Interviewer: The target is a bacterial arsenate reductase, with this sequence: MPAPPKFYWKSTCTSCRNARKVLHERGVQVEEINYARKALDAGTIAAIVQAAGGVAKVLNTRHEVAKTQGWSEEPPDEAAFVAAAATEPNLLRRPILVRGKTVLVGYDKTNEARWAAL

The starting minibinder is: DNVLRMLSRKYRRFIRRHLRLFRSFTARLRDAMAAGSPEARNLAILLLAFLRSLARRVERDRDQIPEEARRRILEEVSRDIERIRRILDRLNAA

A model of the two together, with the target as the first chain:
Amino acid sequence: MPAPPKFYWKSTCTSCRNARKVLHERGVQVEEINYARKALDAGTIAAIVQAAGGVAKVLNTRHEVAKTQGWSEEPPDEAAFVAAAATEPNLLRRPILVRGKTVLVGYDKTNEARWAAL
Amino acid sequence: DNVLRMLSRKYRRFIRRHLRLFRSFTARLRDAMAAGSPEARNLAILLLAFLRSLARRVERDRDQIPEEARRRILEEVSRDIERIRRILDRLNAA
């Protein structure tokens, strides 16, 4: 049996709540992992990075750490990013859906059609 | 000290932003270590990443900064890397 899809979100985040509404409206069954109150552990972040195909796919380049360190031009290696995102959760883009080989990162005008097509 | 005076306005602003973040995360590392928090390992790893990123950036930008400023920055970064690395080694051995 394949593992259920996983939806990583913060309940305090508007874009996350909007993506969640779309999942519910379309009847997409997911394991909802709300990290607003419980931080994601390093192992979970590493799994997300690996599923997405690399740090660059999930890095929030607007975060102060990312801007200061120049990480949009030169992303850190996985170990450094995982440690960073474990202490600074907003370094991880959100929401993230992992559904088999499909990984959706963020919910905005550039990708809302992909969320709608689930 | 006088290293910042040797730098262009743009590069000085970059170094100041880096130092502000570095000091903030260093204080968090101290607090996490005092509390015995597992967060201390992640903070030490992150601080090493900060220092290594700064070293790479300063080497890449060497034609934009005076040689003496570059050397002094890299010497300080090297001392900090060794200090944080020893902390991380002790945390991993515990």

Designer: All structures and outcomes here are computed, not measured, with each effect coming from a comparison of predicted interfaces.

Interviewer: The binder's L21 rests against the target's E64 and T68. Does L21H push affinity up or down?

Designer: Neither, by prediction, so the starting design remains the template, our best so far. Histidine touches the same residues, suggesting this spot tolerates some polarity.

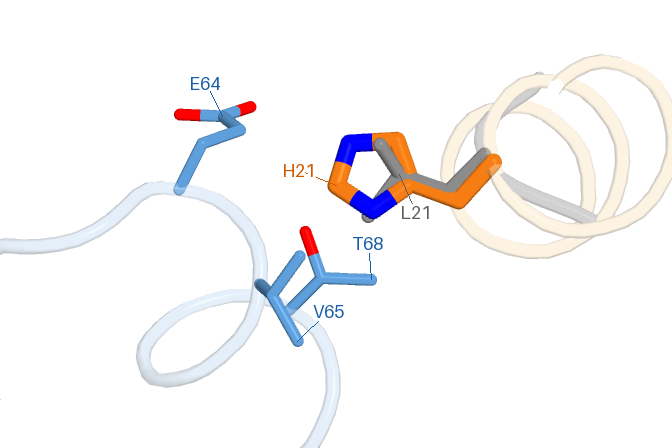
L21H near target E64, V65 and T68, with the old side chain gray, the new one orange and target residues blue. In every panel, a dashed line is a polar contact in that particular model; the description keeps to bonds found in a majority of the models.

Interviewer: R28 forms a salt bridge with the target's E88 and hydrogen-bonds to its backbone at T87. Does R28K compromise binding?

Designer: Yes, in the model. Lysine keeps the salt bridge but loses the backbone bond. Arginine's broad, forked tip probably serves this site better than charge alone.

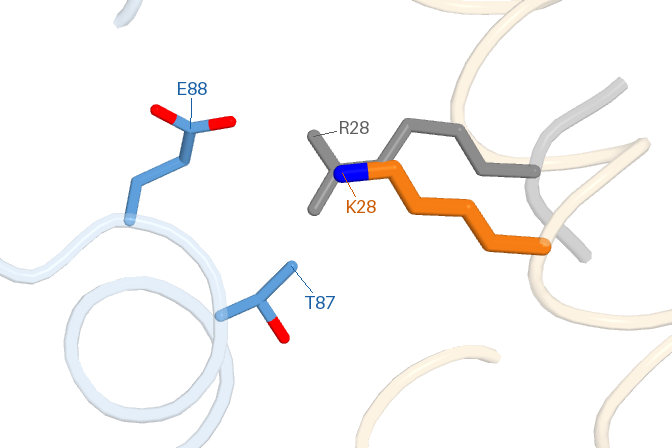
R28K beside target T87 and E88.

Interviewer: F50 lies against the target's V65 and Q69. Could F50V cost some grip?

Designer: Yes, the predicted grip loosens. Valine touches only Q69 and is probably too small to fill the space.

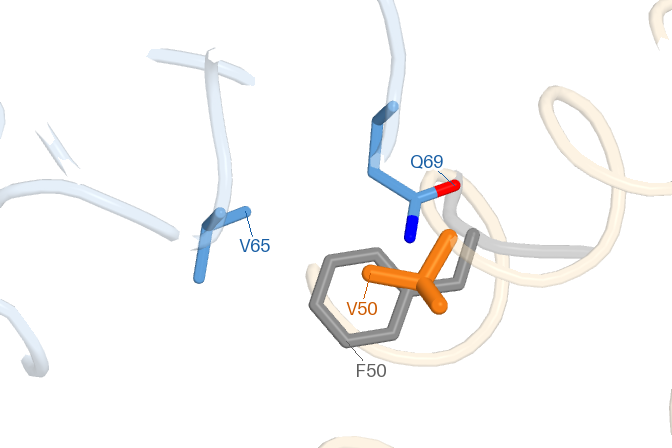
F50V beside target V65 and Q69.

Interviewer: Does F50H, putting a different ring against V65 and Q69, do anything to binding?

Designer: It greatly weakens predicted binding, and the model cannot place the binder with confidence. A polar ring likely suits this partly greasy patch poorly.

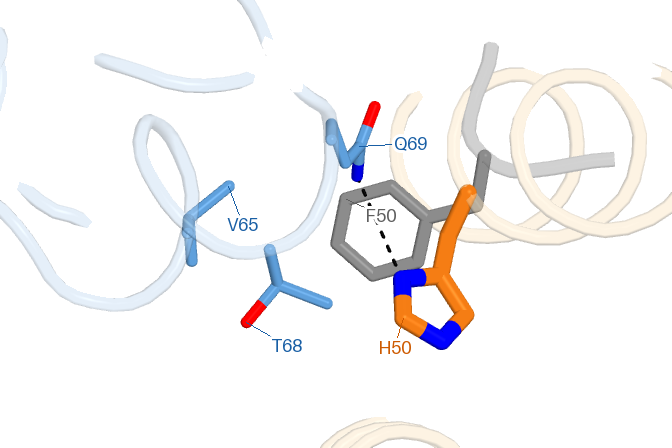
F50H near target V65, T68 and Q69.

Interviewer: Back at the arginine that holds the target's T87 and E88, does the R28H variant bind less well?

Designer: Far less well, by prediction, with no reliable bound arrangement. Histidine is shorter and mostly uncharged, so it probably cannot sustain the salt bridge.

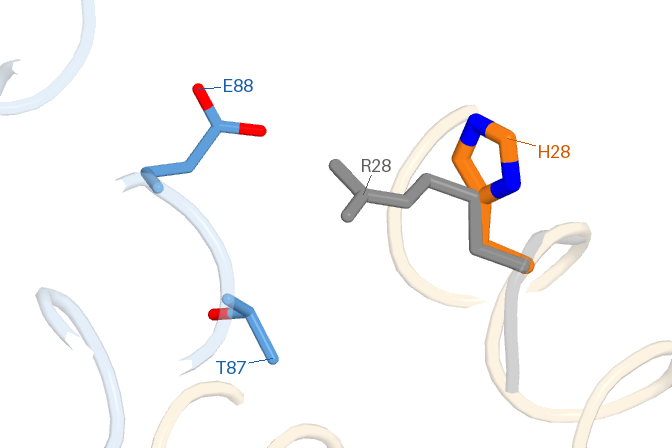
R28H laid onto the template's pose, beside target T87 and E88.

Interviewer: I45 touches the target's A83. Which way does I45M move affinity?

Designer: Predicted affinity holds about level, and the template stays. Methionine reaches A79 as well as A83, apparently trading one adequate nonpolar fit for another.

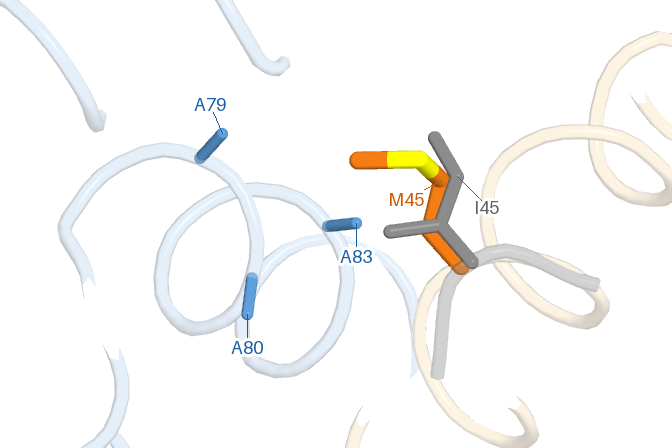
I45M near target A79, A80 and A83.

Interviewer: Does L21Y, replacing the leucine against the target's E64 and T68, compromise binding?

Designer: The model says it does. Tyrosine keeps both contacts and adds the target's V65, while the binder's E39 leaves T87. Since histidine was tolerated, the larger ring may nudge the binder out of position.

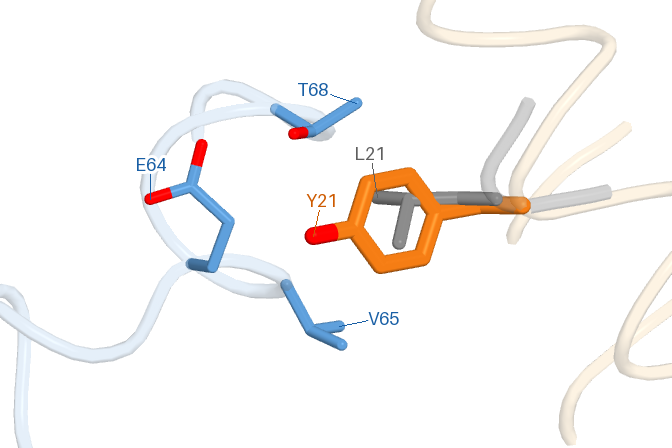
L21Y near target E64, V65 and T68.

Interviewer: E39 leans on the target's T87. Could E39F loosen the binder's hold?

Designer: Yes, the computed hold is much looser. Phenylalanine still touches T87, so the contacts don't explain the drop.

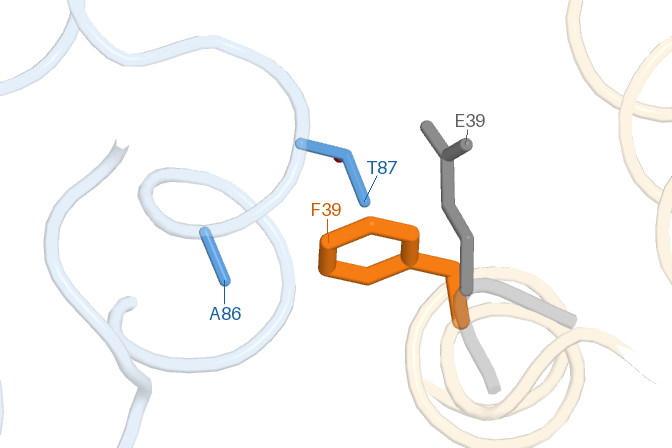
E39F beside target A86 and T87.

Interviewer: R60 only grazes the target's E74. Does R60Q make any difference?

Designer: Yes, it weakens predicted binding. Glutamine grazes E74 too, but lacks the positive charge, which may attract that glutamate even without close contact.

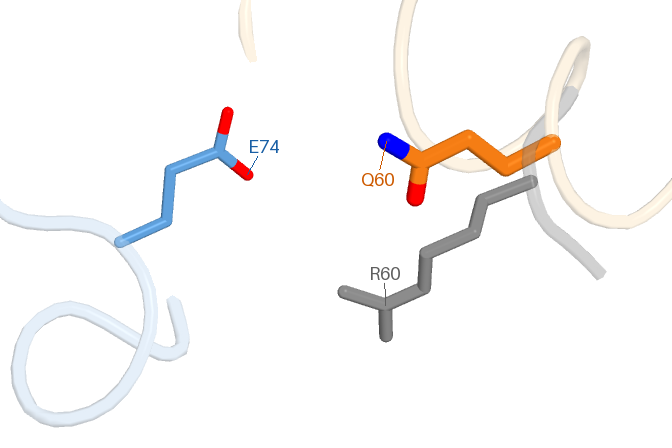
R60Q near target E74.

Interviewer: F25 sits against the target's V65 and E88. Does the F25Y variant bind less well?

Designer: No, it is predicted to bind better, and it becomes the template. Tyrosine keeps both contacts and adds a hydrogen bond to E88, though the binder's E39 and L43 come off T87. The likely gain is a hydroxyl that meets the carboxylate while the ring stays in place.

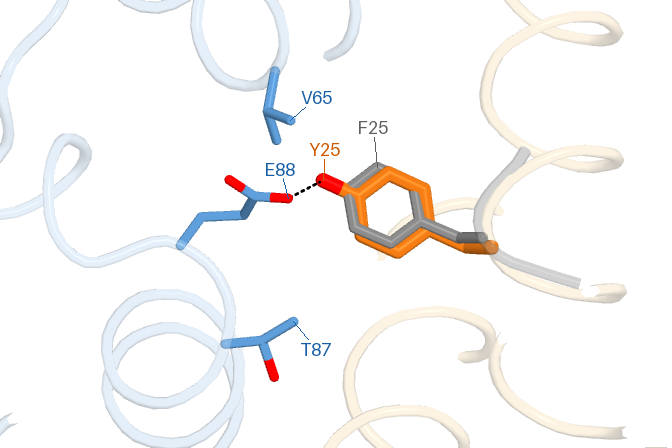
F25Y near target V65, T87 and E88.

Interviewer: H18 hydrogen-bonds to the target's Q69. Would H18Q send affinity up or down?

Designer: Down, in the prediction. Glutamine keeps that bond and adds one to the target's backbone at T68, but the binder's Y25 loses V65. The added bond may come at the expense of packing.

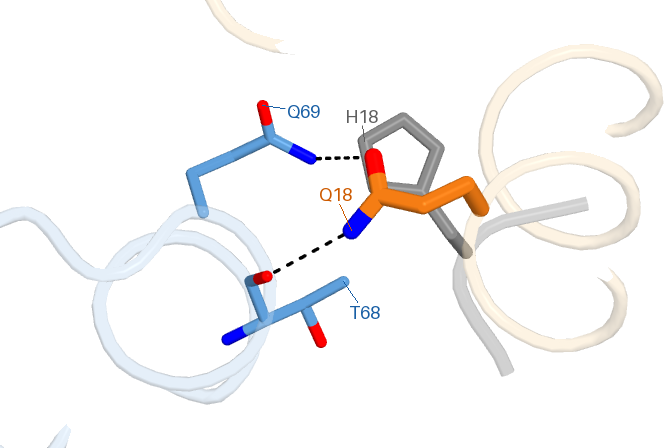
H18Q beside target T68 and Q69.

Interviewer: L46 touches the target's A84. Does L46M compromise binding?

Designer: No, it brings a large predicted improvement and joins F25Y in the template. Methionine touches V65 and T87 as well as A84, and the binder's F50 gains the target's W71. The longer, flexible chain probably fills space that branched leucine leaves open.

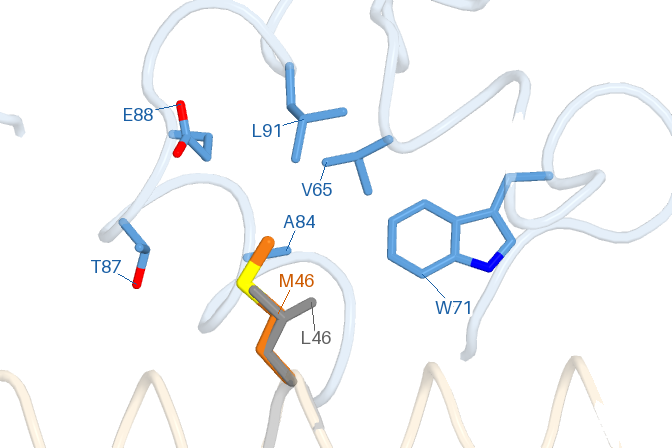
L46M among target V65, W71, A84, T87, E88 and L91.

Interviewer: L54 has no lasting contact with the target. Could L54F cost any grip?

Designer: Yes, the modelled grip loosens. The residue's backbone now hydrogen-bonds to the target's Q69, but the binder's F50 loses W71. The added bulk may shift this helix from a better fit.

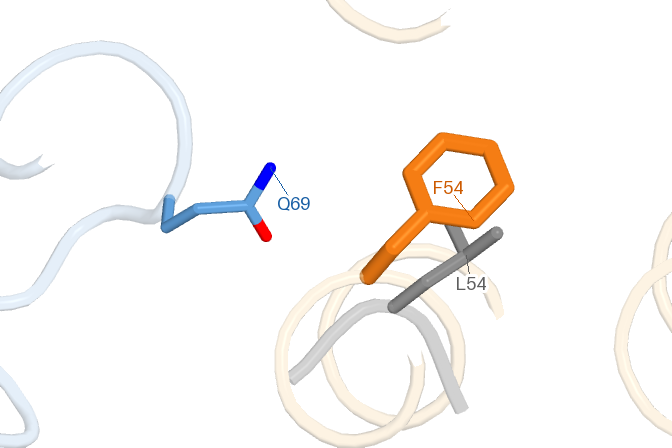
L54F near target Q69.

Interviewer: F50 now meets the target's V65, Q69 and W71. Does F50M change binding at all?

Designer: Not really. It is predicted to be neutral, so phenylalanine stays. Methionine keeps only Q69, while the binder's Y25 gains T87. Alongside valine and histidine, tried on an earlier template, this suggests nonpolar bulk matters more than a ring.

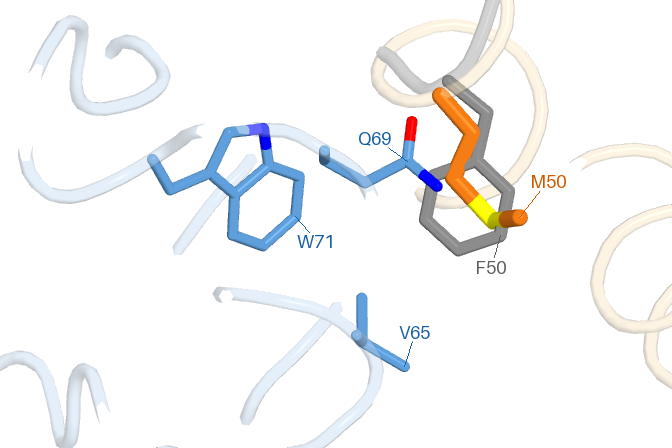
F50M near target V65, Q69 and W71.

Interviewer: F14 just brushes the target's T68. Does the F14W variant bind less well?

Designer: No, about as well in the model, and it isn't kept. Tryptophan hydrogen-bonds to the backbone of T68, but the binder's R60 loses a salt bridge with the target's E74. These changes may cancel.

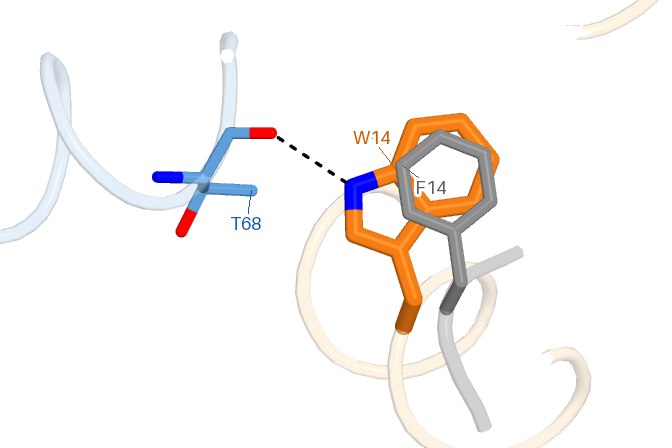
F14W beside target T68.

Interviewer: T26 makes no consistent target contact. Does T26S raise or lower affinity?

Designer: Neither, by prediction, and the template stands. Serine also stays clear of the target, likely making the lost methyl unimportant. A new salt bridge from the binder's R20 to the target's E64 brings no evident benefit.

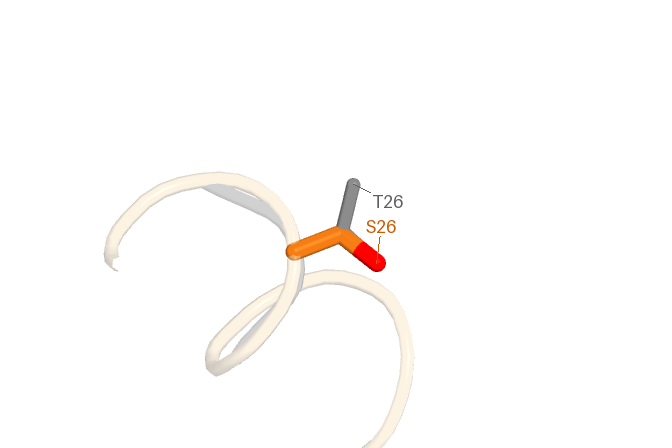
T26S, with no target residue close enough to draw.

Interviewer: R72, on the binder's fourth helix, also lacks a steady target contact. Does R72M compromise binding?

Designer: No, it roughly matches the template in the model and isn't adopted. Methionine makes no steady contact either, so this charge probably matters little to the interface.

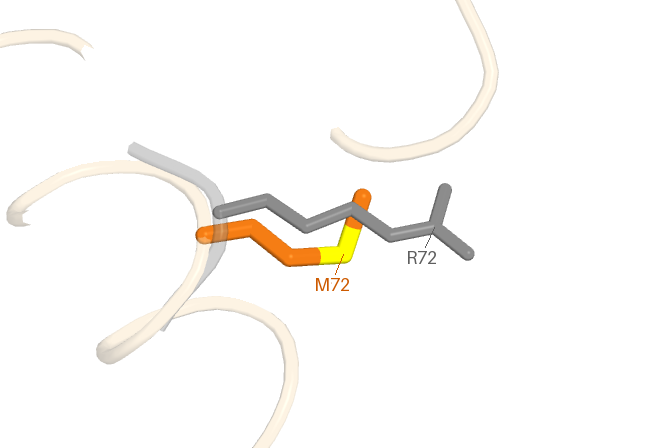
R72M, with no target residue near enough to show.

Interviewer: A49 lightly touches the target's W71 and A80. Could A49I cost the binder some grip?

Designer: Yes, a great deal, by prediction. Isoleucine presses on A80, while the binder's R17, Y25 and N42 lose the target's T68, V65 and A83, respectively. Such scattered losses suggest its bulk wedges the surfaces apart.

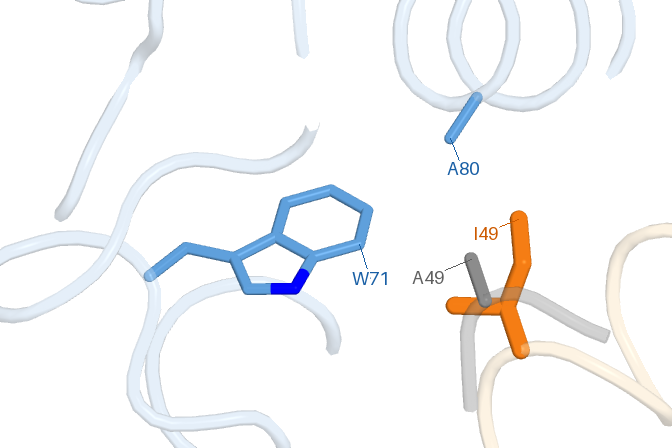
A49I beside target W71 and A80.

Interviewer: Y25 touches the target's V65 and E88 and hydrogen-bonds to the latter. What does Y25W do to binding?

Designer: It sharply weakens predicted binding. Tryptophan keeps only V65, the binder's M46 loses that valine, and its S53 loses a hydrogen bond to the target's W71. The double ring lacks the hydroxyl and probably crowds its neighbors.

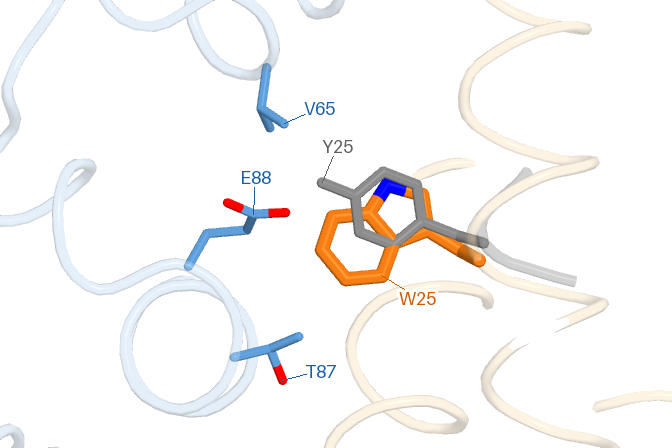
Y25W near target V65, T87 and E88.

Interviewer: Which design comes out best overall?

Designer: The one carrying F25Y and L46M, which has a confidently modelled interface and is predicted to bind far better than the start: DNVLRMLSRKYRRFIRRHLRLFRSYTARLRDAMAAGSPEARNLAIMLLAFLRSLARRVERDRDQIPEEARRRILEEVSRDIERIRRILDRLNAA

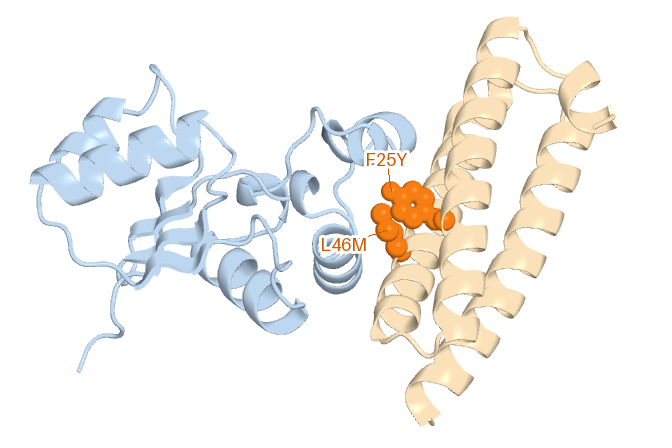
The final complex, with the target pale blue, the binder pale orange and side chains that differ from the start as orange spheres.

Interviewer: What does this target want from a binder?

Designer: The predictions favor a nonpolar center on the binder's second and third helices. That means methionine at 46 against the target's V65, A84 and T87, large nonpolar phenylalanine or methionine at 50, and small alanine at 49. Isoleucine or methionine suits 45, and leucine or histidine suits 21.

Around that center, they favor tyrosine at 25 and arginine at 28 for the target's E88, histidine at 18 for its Q69, and positive charge facing its E74, where the binder's R56 and R60 form salt bridges.

They disfavor extra bulk at 49 and 54, tyrosine at 21, tryptophan at 25, phenylalanine at 39, lysine or histidine at 28, and a small or polar residue at 50. An added contact tends to help predicted binding only when the central packing survives it.